Side-chain replacements in a nanobody against a Pseudomonas DUF5615 protein

The target was a DUF5615 domain-containing protein from Pseudomonas: MSYRFLIDECLSPKLVRMAHLSGHQATSVRDRGWCGLPDREIIRRTIEGEFTLVTNNSVDFRGTNPPGPGGLFAFEELHAGLLCLNTDQIVMPLEIQTAAFACVLNRLPRDLVNRVLEITAHGDGSHTLVEYELPKN

The starting binder was a nanobody: QVQLQESGGGLVQPGGSLRLSCAASGFTSGLSEDSWVRQAPGEGREWVSSIFEEIGLSYYADSVKGRFTIARDNVKNTLYLLMDSLKSDDTAVYYCARQDFTSGSESWGQGTQVTVSS

Predicted starting complex, target first:
């Protein structure tokens, strides 16, 4: 199955190219001219476009206590998924972004409808992958 | 499935240089990550360097930055590791690996020994 990714504005546009080279559709907030829009507007456009959103601003979208009612995706009855790139380090430079996204691209499920996939890059080079429903039914 | 074969290992004095080669039996049609990983006797595997040629990105372990260079020759379908300023700590068997993100396949070579000794 191929995905339709929307790469958030804080992530490198190289992730769009990685997705294309892996057989998926992809665009970015930056390529769409959507930089600076409120997160609520990003979600609306994500839903309308049937995109899987890729973000490193996980708390804004899935909340601080998922799958609880925080975060903007908890209010969406139907969505094509949320992909969170996290790190336990202070910053997420390009090499961390690309390694995490590559790891995800190798382990994508059949679909992410109403699901969140989180990857956390650790200082030792390892990755932790967690998948869950949001909103919870 | 792509087959990988390393060559170019050997014995070298500290401060010396070597070029490792990894010949691949086939091409990938999309995104691939080509890597060098090493293993010293009695130790676990240690990632050394990777290249995503298709997006122009290469990166290195801190222990080798500034001394090692990864490169891929797409015409010869060969991955290289250019090793300069070698130290005794670089002594290991060096493996090349390829992760193909279109097929999901992973291939490893058999390894080539690098020994840095005075």
């Amino acid at each position: 199955m191929s995905y339709r990714f929307l790469i958030d504005e804080c992530l490198s546009p190289k992730l769009v190219r990685m997705a294309h080279l892996s057989g998926h559709q992809a665009t970015s907030v930056r390529d769409r001219g959507w930089c600076g829009l409120p997160d609520r507007e990003i979600i609306r456009r994500t839903i309308e476009g049937e995109f899987t959103l890729v973000t490193n601003n996980s708390v804004d979208f899935r909340g601080t206590n998922p799958p609880g009612p925080g975060g903007l995706f908890a209010f969406e009855e139907l969505h094509a998924g949320l992909l969170c790139l996290n790190t336990d380090q202070i910053v997420m430079p390009l090499e961390i972004q690309t390694a995490a996204f590559a790891c995800v691209l190798n382990r994508l499920p059949r679909d992410l409808v109403n699901r969140v996939l989180e990857i956390t890059a650790h200082g030792d080079g390892s990755h932790t992958l967690v998948e869950y429903e949001l909103p919870k039914n | 499935q792509v087959q990988l074969q390393e060559s170019g290992g050997g014995l070298v004095q500290p401060g010396g240089s070597l070029r490792l080669s990894c010949a691949a039996s086939g091409f990938t049609s999309g995104l691939s990550e080509d890597s060098w990983v090493r293993q010293a006797p009695g130790e676990g595997r240690e990632w050394v360097s990777s290249i995503f040629e298709e997006i122009g990105l290469s990166y290195y372990a801190d222990s080798v930055k500034g001394r090692f260079t990864i490169a891929r020759d797409n015409v010869k379908n060969t991955l290289y590791l250019l090793m300069d300023s070698l130290k005794s700590d670089d002594t290991a068997v060096y493996y090349c690996a390829r992760q193909d993100f279109t097929s999901g396949s992973e291939s490893w070579g058999q390894g080539t020994q690098v020994t840095v000794s005075s």

The site was largely helical and drew on two stretches of the target, Lys14 to Ser22 and Leu94 to Leu108. The nanobody's CDR1 loop met the first stretch, while CDR2 and CDR3 each reached both. Residues are numbered sequentially along each chain, without an antibody scheme. All structures and effects on binding were computational predictions, and none was measured. Each step made one replacement in the best design so far, called the template.

The first step was Ile55Leu, in CDR2, and the prediction was that it probably made no real difference to affinity. Like isoleucine, leucine rested against target Arg17 and Met18, with a backbone hydrogen bond to target Lys14. Nearby, target Thr98 gained a hydrogen bond from binder Tyr59 and lost its contact with binder Leu57. The two isomers apparently served equally well here, and the template kept Ile55.

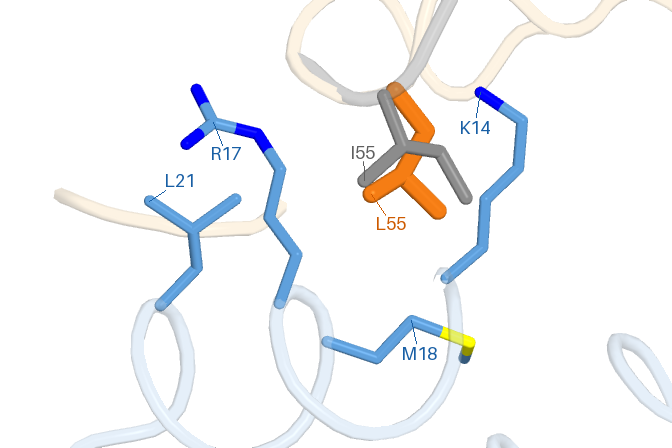
Ile55Leu is shown with the old side chain in gray, the new one in orange, and target Lys14, Arg17, Met18 and Leu21 in blue. Dashes in these pictures mark polar contacts in a single prediction; the discussion ignores those that don't recur across predictions.

With Glu54Trp, also in CDR2, the modelled complex seemed more loosely bound. Glu54 had lain against target Leu21 and hydrogen-bonded through its backbone to target Arg17. The variant could not be placed reliably on the target, so its contacts were unknown. The rigid indole may have been too bulky for a space that suited a flexible glutamate.

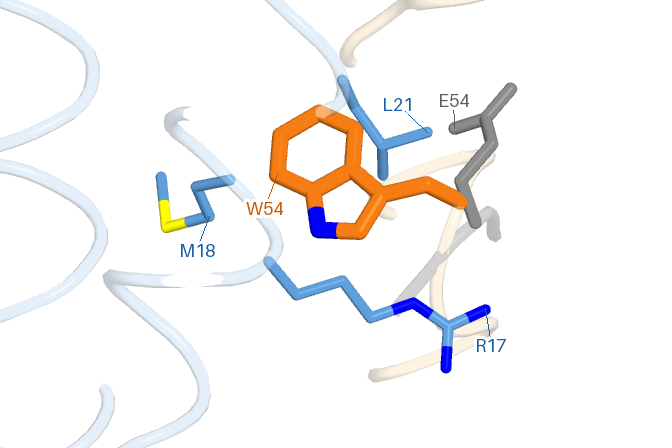
Glu54Trp is laid onto the template's pose, beside target Arg17, Met18 and Leu21.

Against the template, Gly30Val in CDR1 likely lost on predicted binding. Gly30 had only grazed target Leu21, yet with valine there the complex had no dependable arrangement. Glycine fits tight spaces and allows backbone angles that a beta-branched residue resists, and either property could have mattered in this loop.

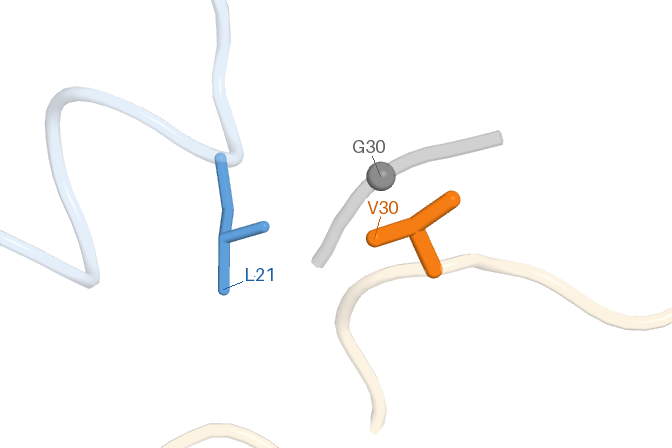
Gly30Val is shown next to target Leu21.

The computed verdict on Leu31Asn, one position along, was a probable loss in affinity. Leu31 had nestled against target Met18 and Leu21, and its main chain had hydrogen-bonded to that of Leu21. No trustworthy binding geometry emerged for the variant. Asparagine is close to leucine in size, but its polar amide was presumably a poor partner for these hydrophobic side chains.

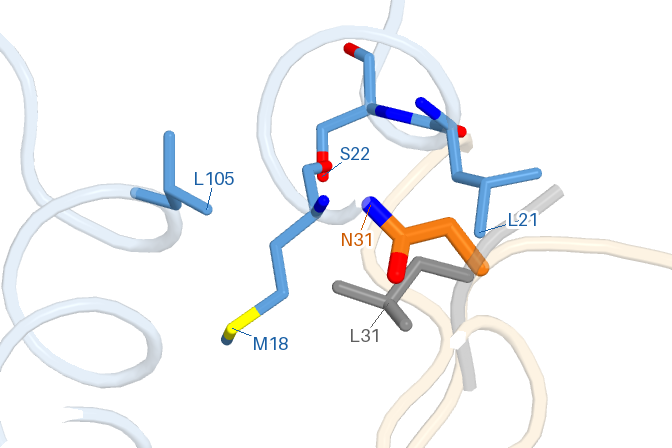
Leu31Asn is superimposed on the template's pose, with target Met18, Leu21, Ser22 and Leu105.

With Gly104Arg, in CDR3, the predicted complex seemed far more tightly bound. Glycine had scarcely reached target Asn106. Arginine lay along target Asn106 and Leu108 and formed a hydrogen bond to the Leu108 backbone, although binder Thr102 lost its hydrogen bond to the backbone of target Leu21. Here a target helix gives way to a loop, and such places often expose carbonyl oxygens, which would suit a long side chain tipped with hydrogen-bond donors. This variant became the template.

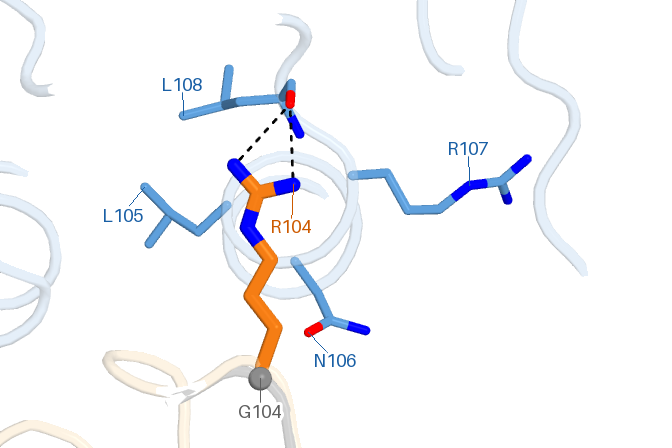
Gly104Arg is shown with target Leu105, Asn106, Arg107 and Leu108.

Against the new template, Arg104Thr was predicted to lose on binding. Threonine only brushed target Asn106 and gave up both the packing and the hydrogen bond at target Leu108. Its hydroxyl can donate a hydrogen bond, so the shortcoming was probably one of reach. Arg104 stayed.

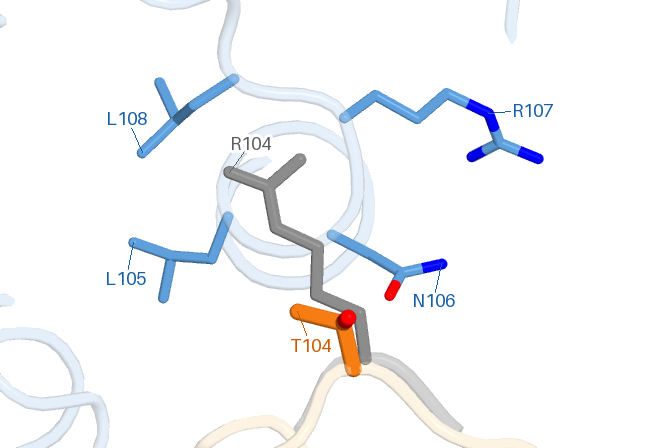
Arg104Thr is shown beside target residues Leu105 to Leu108.

For Gly30Ile, the prediction pointed to a large loss in affinity. The glancing contact of Gly30 with target Leu21 gave way to a complex whose geometry was uncertain. Isoleucine shares valine's beta branch, so this result supported the idea that the position needed smallness or backbone freedom, without distinguishing between the two.

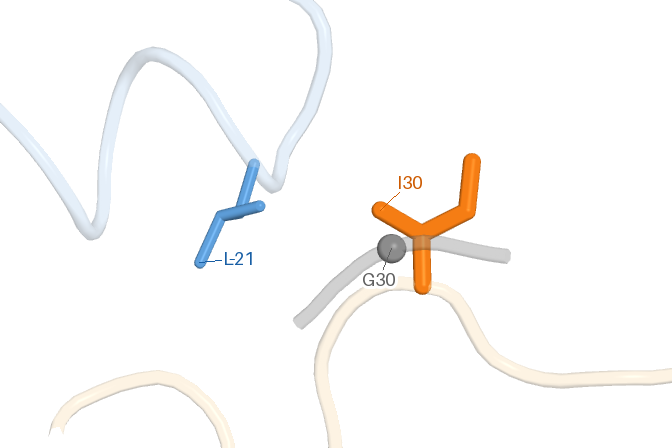
Gly30Ile is shown with target Leu21.

With Glu33Lys, in CDR1, the modelled complex seemed about as tightly bound as before. Neither side chain kept up any contact with the target, which may be why reversing the charge mattered so little. Hydrogen bonds appeared elsewhere, from binder Tyr59 to target Thr98 and from binder Thr102 to the backbone of target Leu21, but they brought no evident advantage. The template kept Glu33.

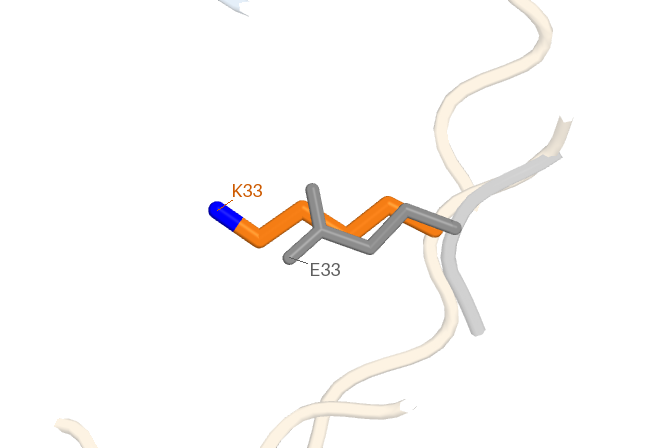
Glu33Lys is shown with no target residue close enough to be drawn.

Set against the template, Leu57Asp in CDR2 likely lost heavily on computed binding. In the template, Leu57 leaned on target Lys14 and Leu94. Aspartate stayed against Lys14 and formed a salt bridge with it, but no longer met Leu94. A carboxylate is costly to strip of water, and the new charge pair probably could not repay both that cost and the lost hydrophobic contact.

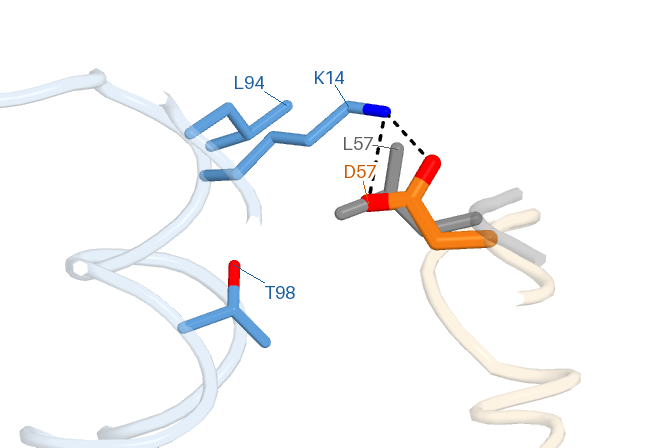
Leu57Asp is shown among target Lys14, Leu94 and Thr98.

The computed verdict on Leu31Tyr was a probable steep fall in affinity. Leucine had supplied packing against target Met18 and Leu21 and a main-chain hydrogen bond to the latter, whereas the tyrosine variant had no well-defined position on the target. Taken with the asparagine result, this suggested that the site was selective for both size and polarity, with too little room for a phenol ring.

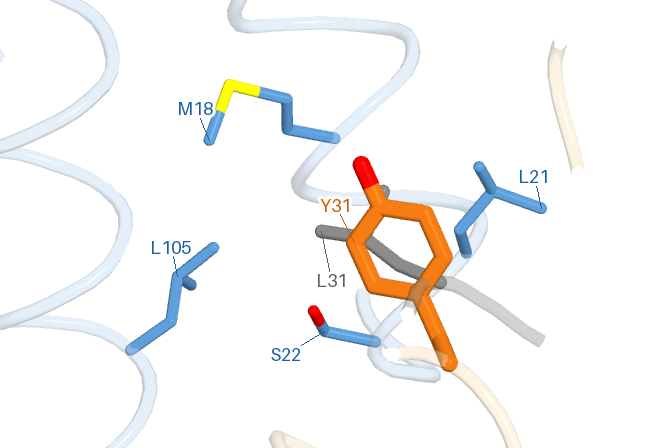
Leu31Tyr is shown with target Met18, Leu21, Ser22 and Leu105.

With Ile55Thr, the predicted complex seemed much more loosely bound. Ile55 had covered target Arg17 and Met18 while its backbone bonded to target Lys14, but the variant's placement was too doubtful for contacts to be assigned. Threonine keeps the beta branch while being smaller and more polar, so the likely deficit was hydrophobic surface.

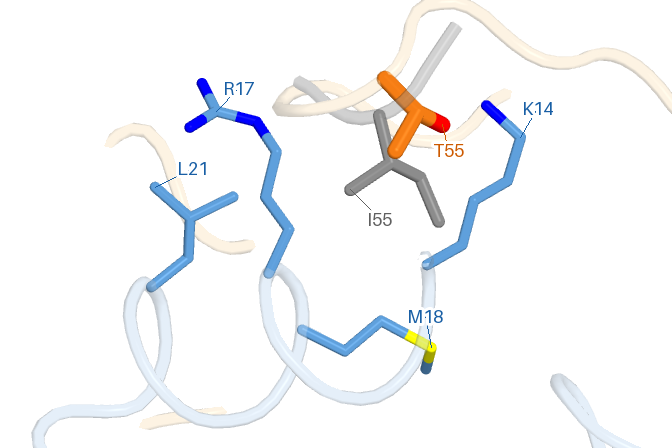
Ile55Thr is laid onto the template's pose, near target Lys14, Arg17, Met18 and Leu21.

Against the template, Ile55Arg was predicted to lose on binding by a wide margin. Again, no credible arrangement replaced the fit of isoleucine against target Arg17 and Met18. Arginine would have brought a long, positively charged side chain close to target Lys14 and Arg17, so repulsion and crowding were both plausible causes.

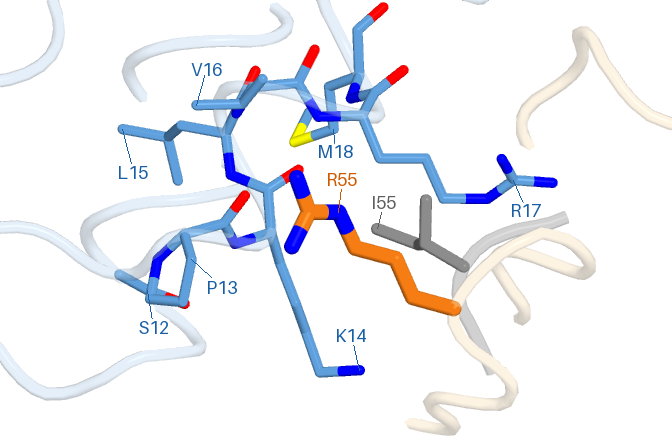
Ile55Arg is superimposed on the template's pose, alongside target residues Ser12 to Met18.

For Arg104Trp, the prediction indicated a large drop in affinity. Arginine had met target Asn106 and Leu108 and bonded to the Leu108 backbone, while the tryptophan variant could not be positioned with any certainty. Size alone was evidently not enough. Since glycine and threonine had also trailed arginine, the position probably called for length, flexibility and a polar tip together.

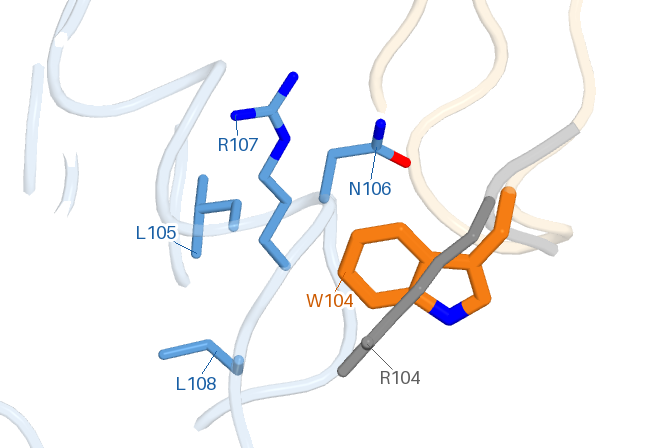
Arg104Trp is shown with target Leu105, Asn106, Arg107 and Leu108.

With Ile55Leu, now made in the template carrying Arg104, the modelled complex seemed more tightly bound. Leucine kept the same packing against target Arg17 and Met18 and the same backbone hydrogen bond to target Lys14, so the contacts did not explain the gain. The same replacement had been neutral in the starting design, which suggested that its value depended on the rest of the binder. Leu55 joined Arg104 in the template.

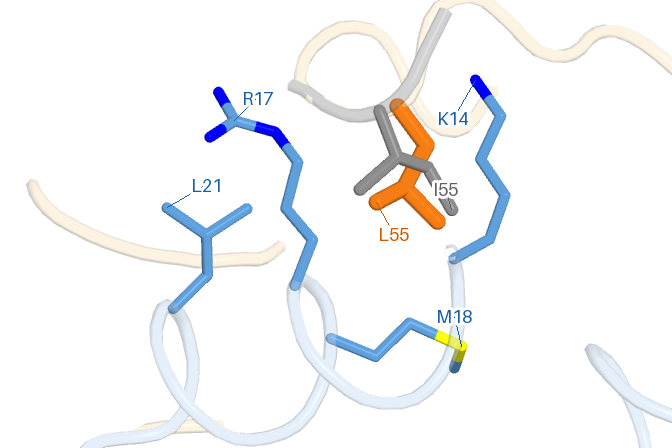
Ile55Leu is shown beside target Lys14, Arg17, Met18 and Leu21.

Against that template, Thr102Val in CDR3 likely won on predicted binding. Thr102, which had lost its hydrogen bond when Arg104 arrived, only skimmed target Leu21 and Ser22, whereas valine settled against Ser22. Elsewhere, binder Gln99 gained packing against target Asn106 and binder Phe101 against target Leu105, while binder Glu54 lost its contact with target Leu21. Exchanging an underused hydroxyl for a methyl group, with little change of shape, may have let the loop sit more snugly. Val102 was kept.

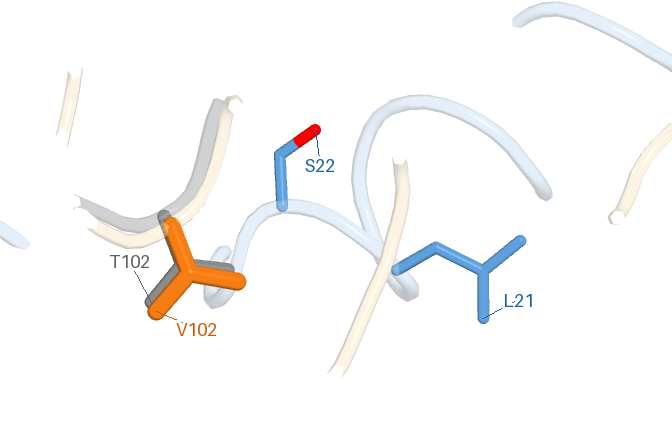
Thr102Val is shown with target Leu21 and Ser22.

The best design overall was Ile55Leu + Thr102Val + Gly104Arg, which had a confidently modelled interface and was predicted to bind far better than the start. Its sequence was: QVQLQESGGGLVQPGGSLRLSCAASGFTSGLSEDSWVRQAPGEGREWVSSIFEELGLSYYADSVKGRFTIARDNVKNTLYLLMDSLKSDDTAVYYCARQDFVSRSESWGQGTQVTVSS

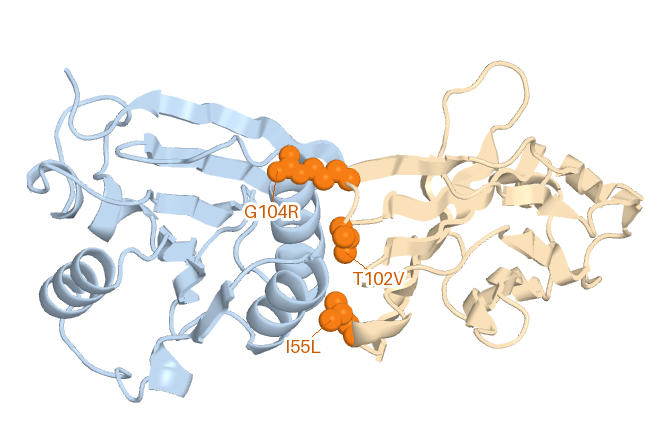
The whole final complex is shown with the target in pale blue, the binder in pale orange, and the side chains that differ from the start as orange spheres.

For this target, the predictions favored medium-sized aliphatic side chains along the helix running from Lys14 to Ser22. Binder Leu31 lay against target Met18 and Leu21, binder Leu55 against target Arg17 and Met18, and binder Val102 against target Ser22, with backbone hydrogen bonds from binder positions 31, 54 and 55. Binder Leu57 spanned target Lys14 and Leu94. The second stretch was covered by binder Phe52, Tyr59, Gln99 and Phe101, which were never varied, so their requirements remained untested. At its far end, the predictions favored arginine at binder position 104, long enough to reach the backbone of target Leu108.

The predictions disfavored polar or charged residues at binder positions 31, 55 and 57, even where a salt bridge formed. They also disfavored large aromatic rings at 31, 54 and 104, short residues at 104, and beta-branched residues in place of Gly30. What they rewarded was close nonpolar packing on the target's helices, with a long hydrogen-bond donor at the edge of the site.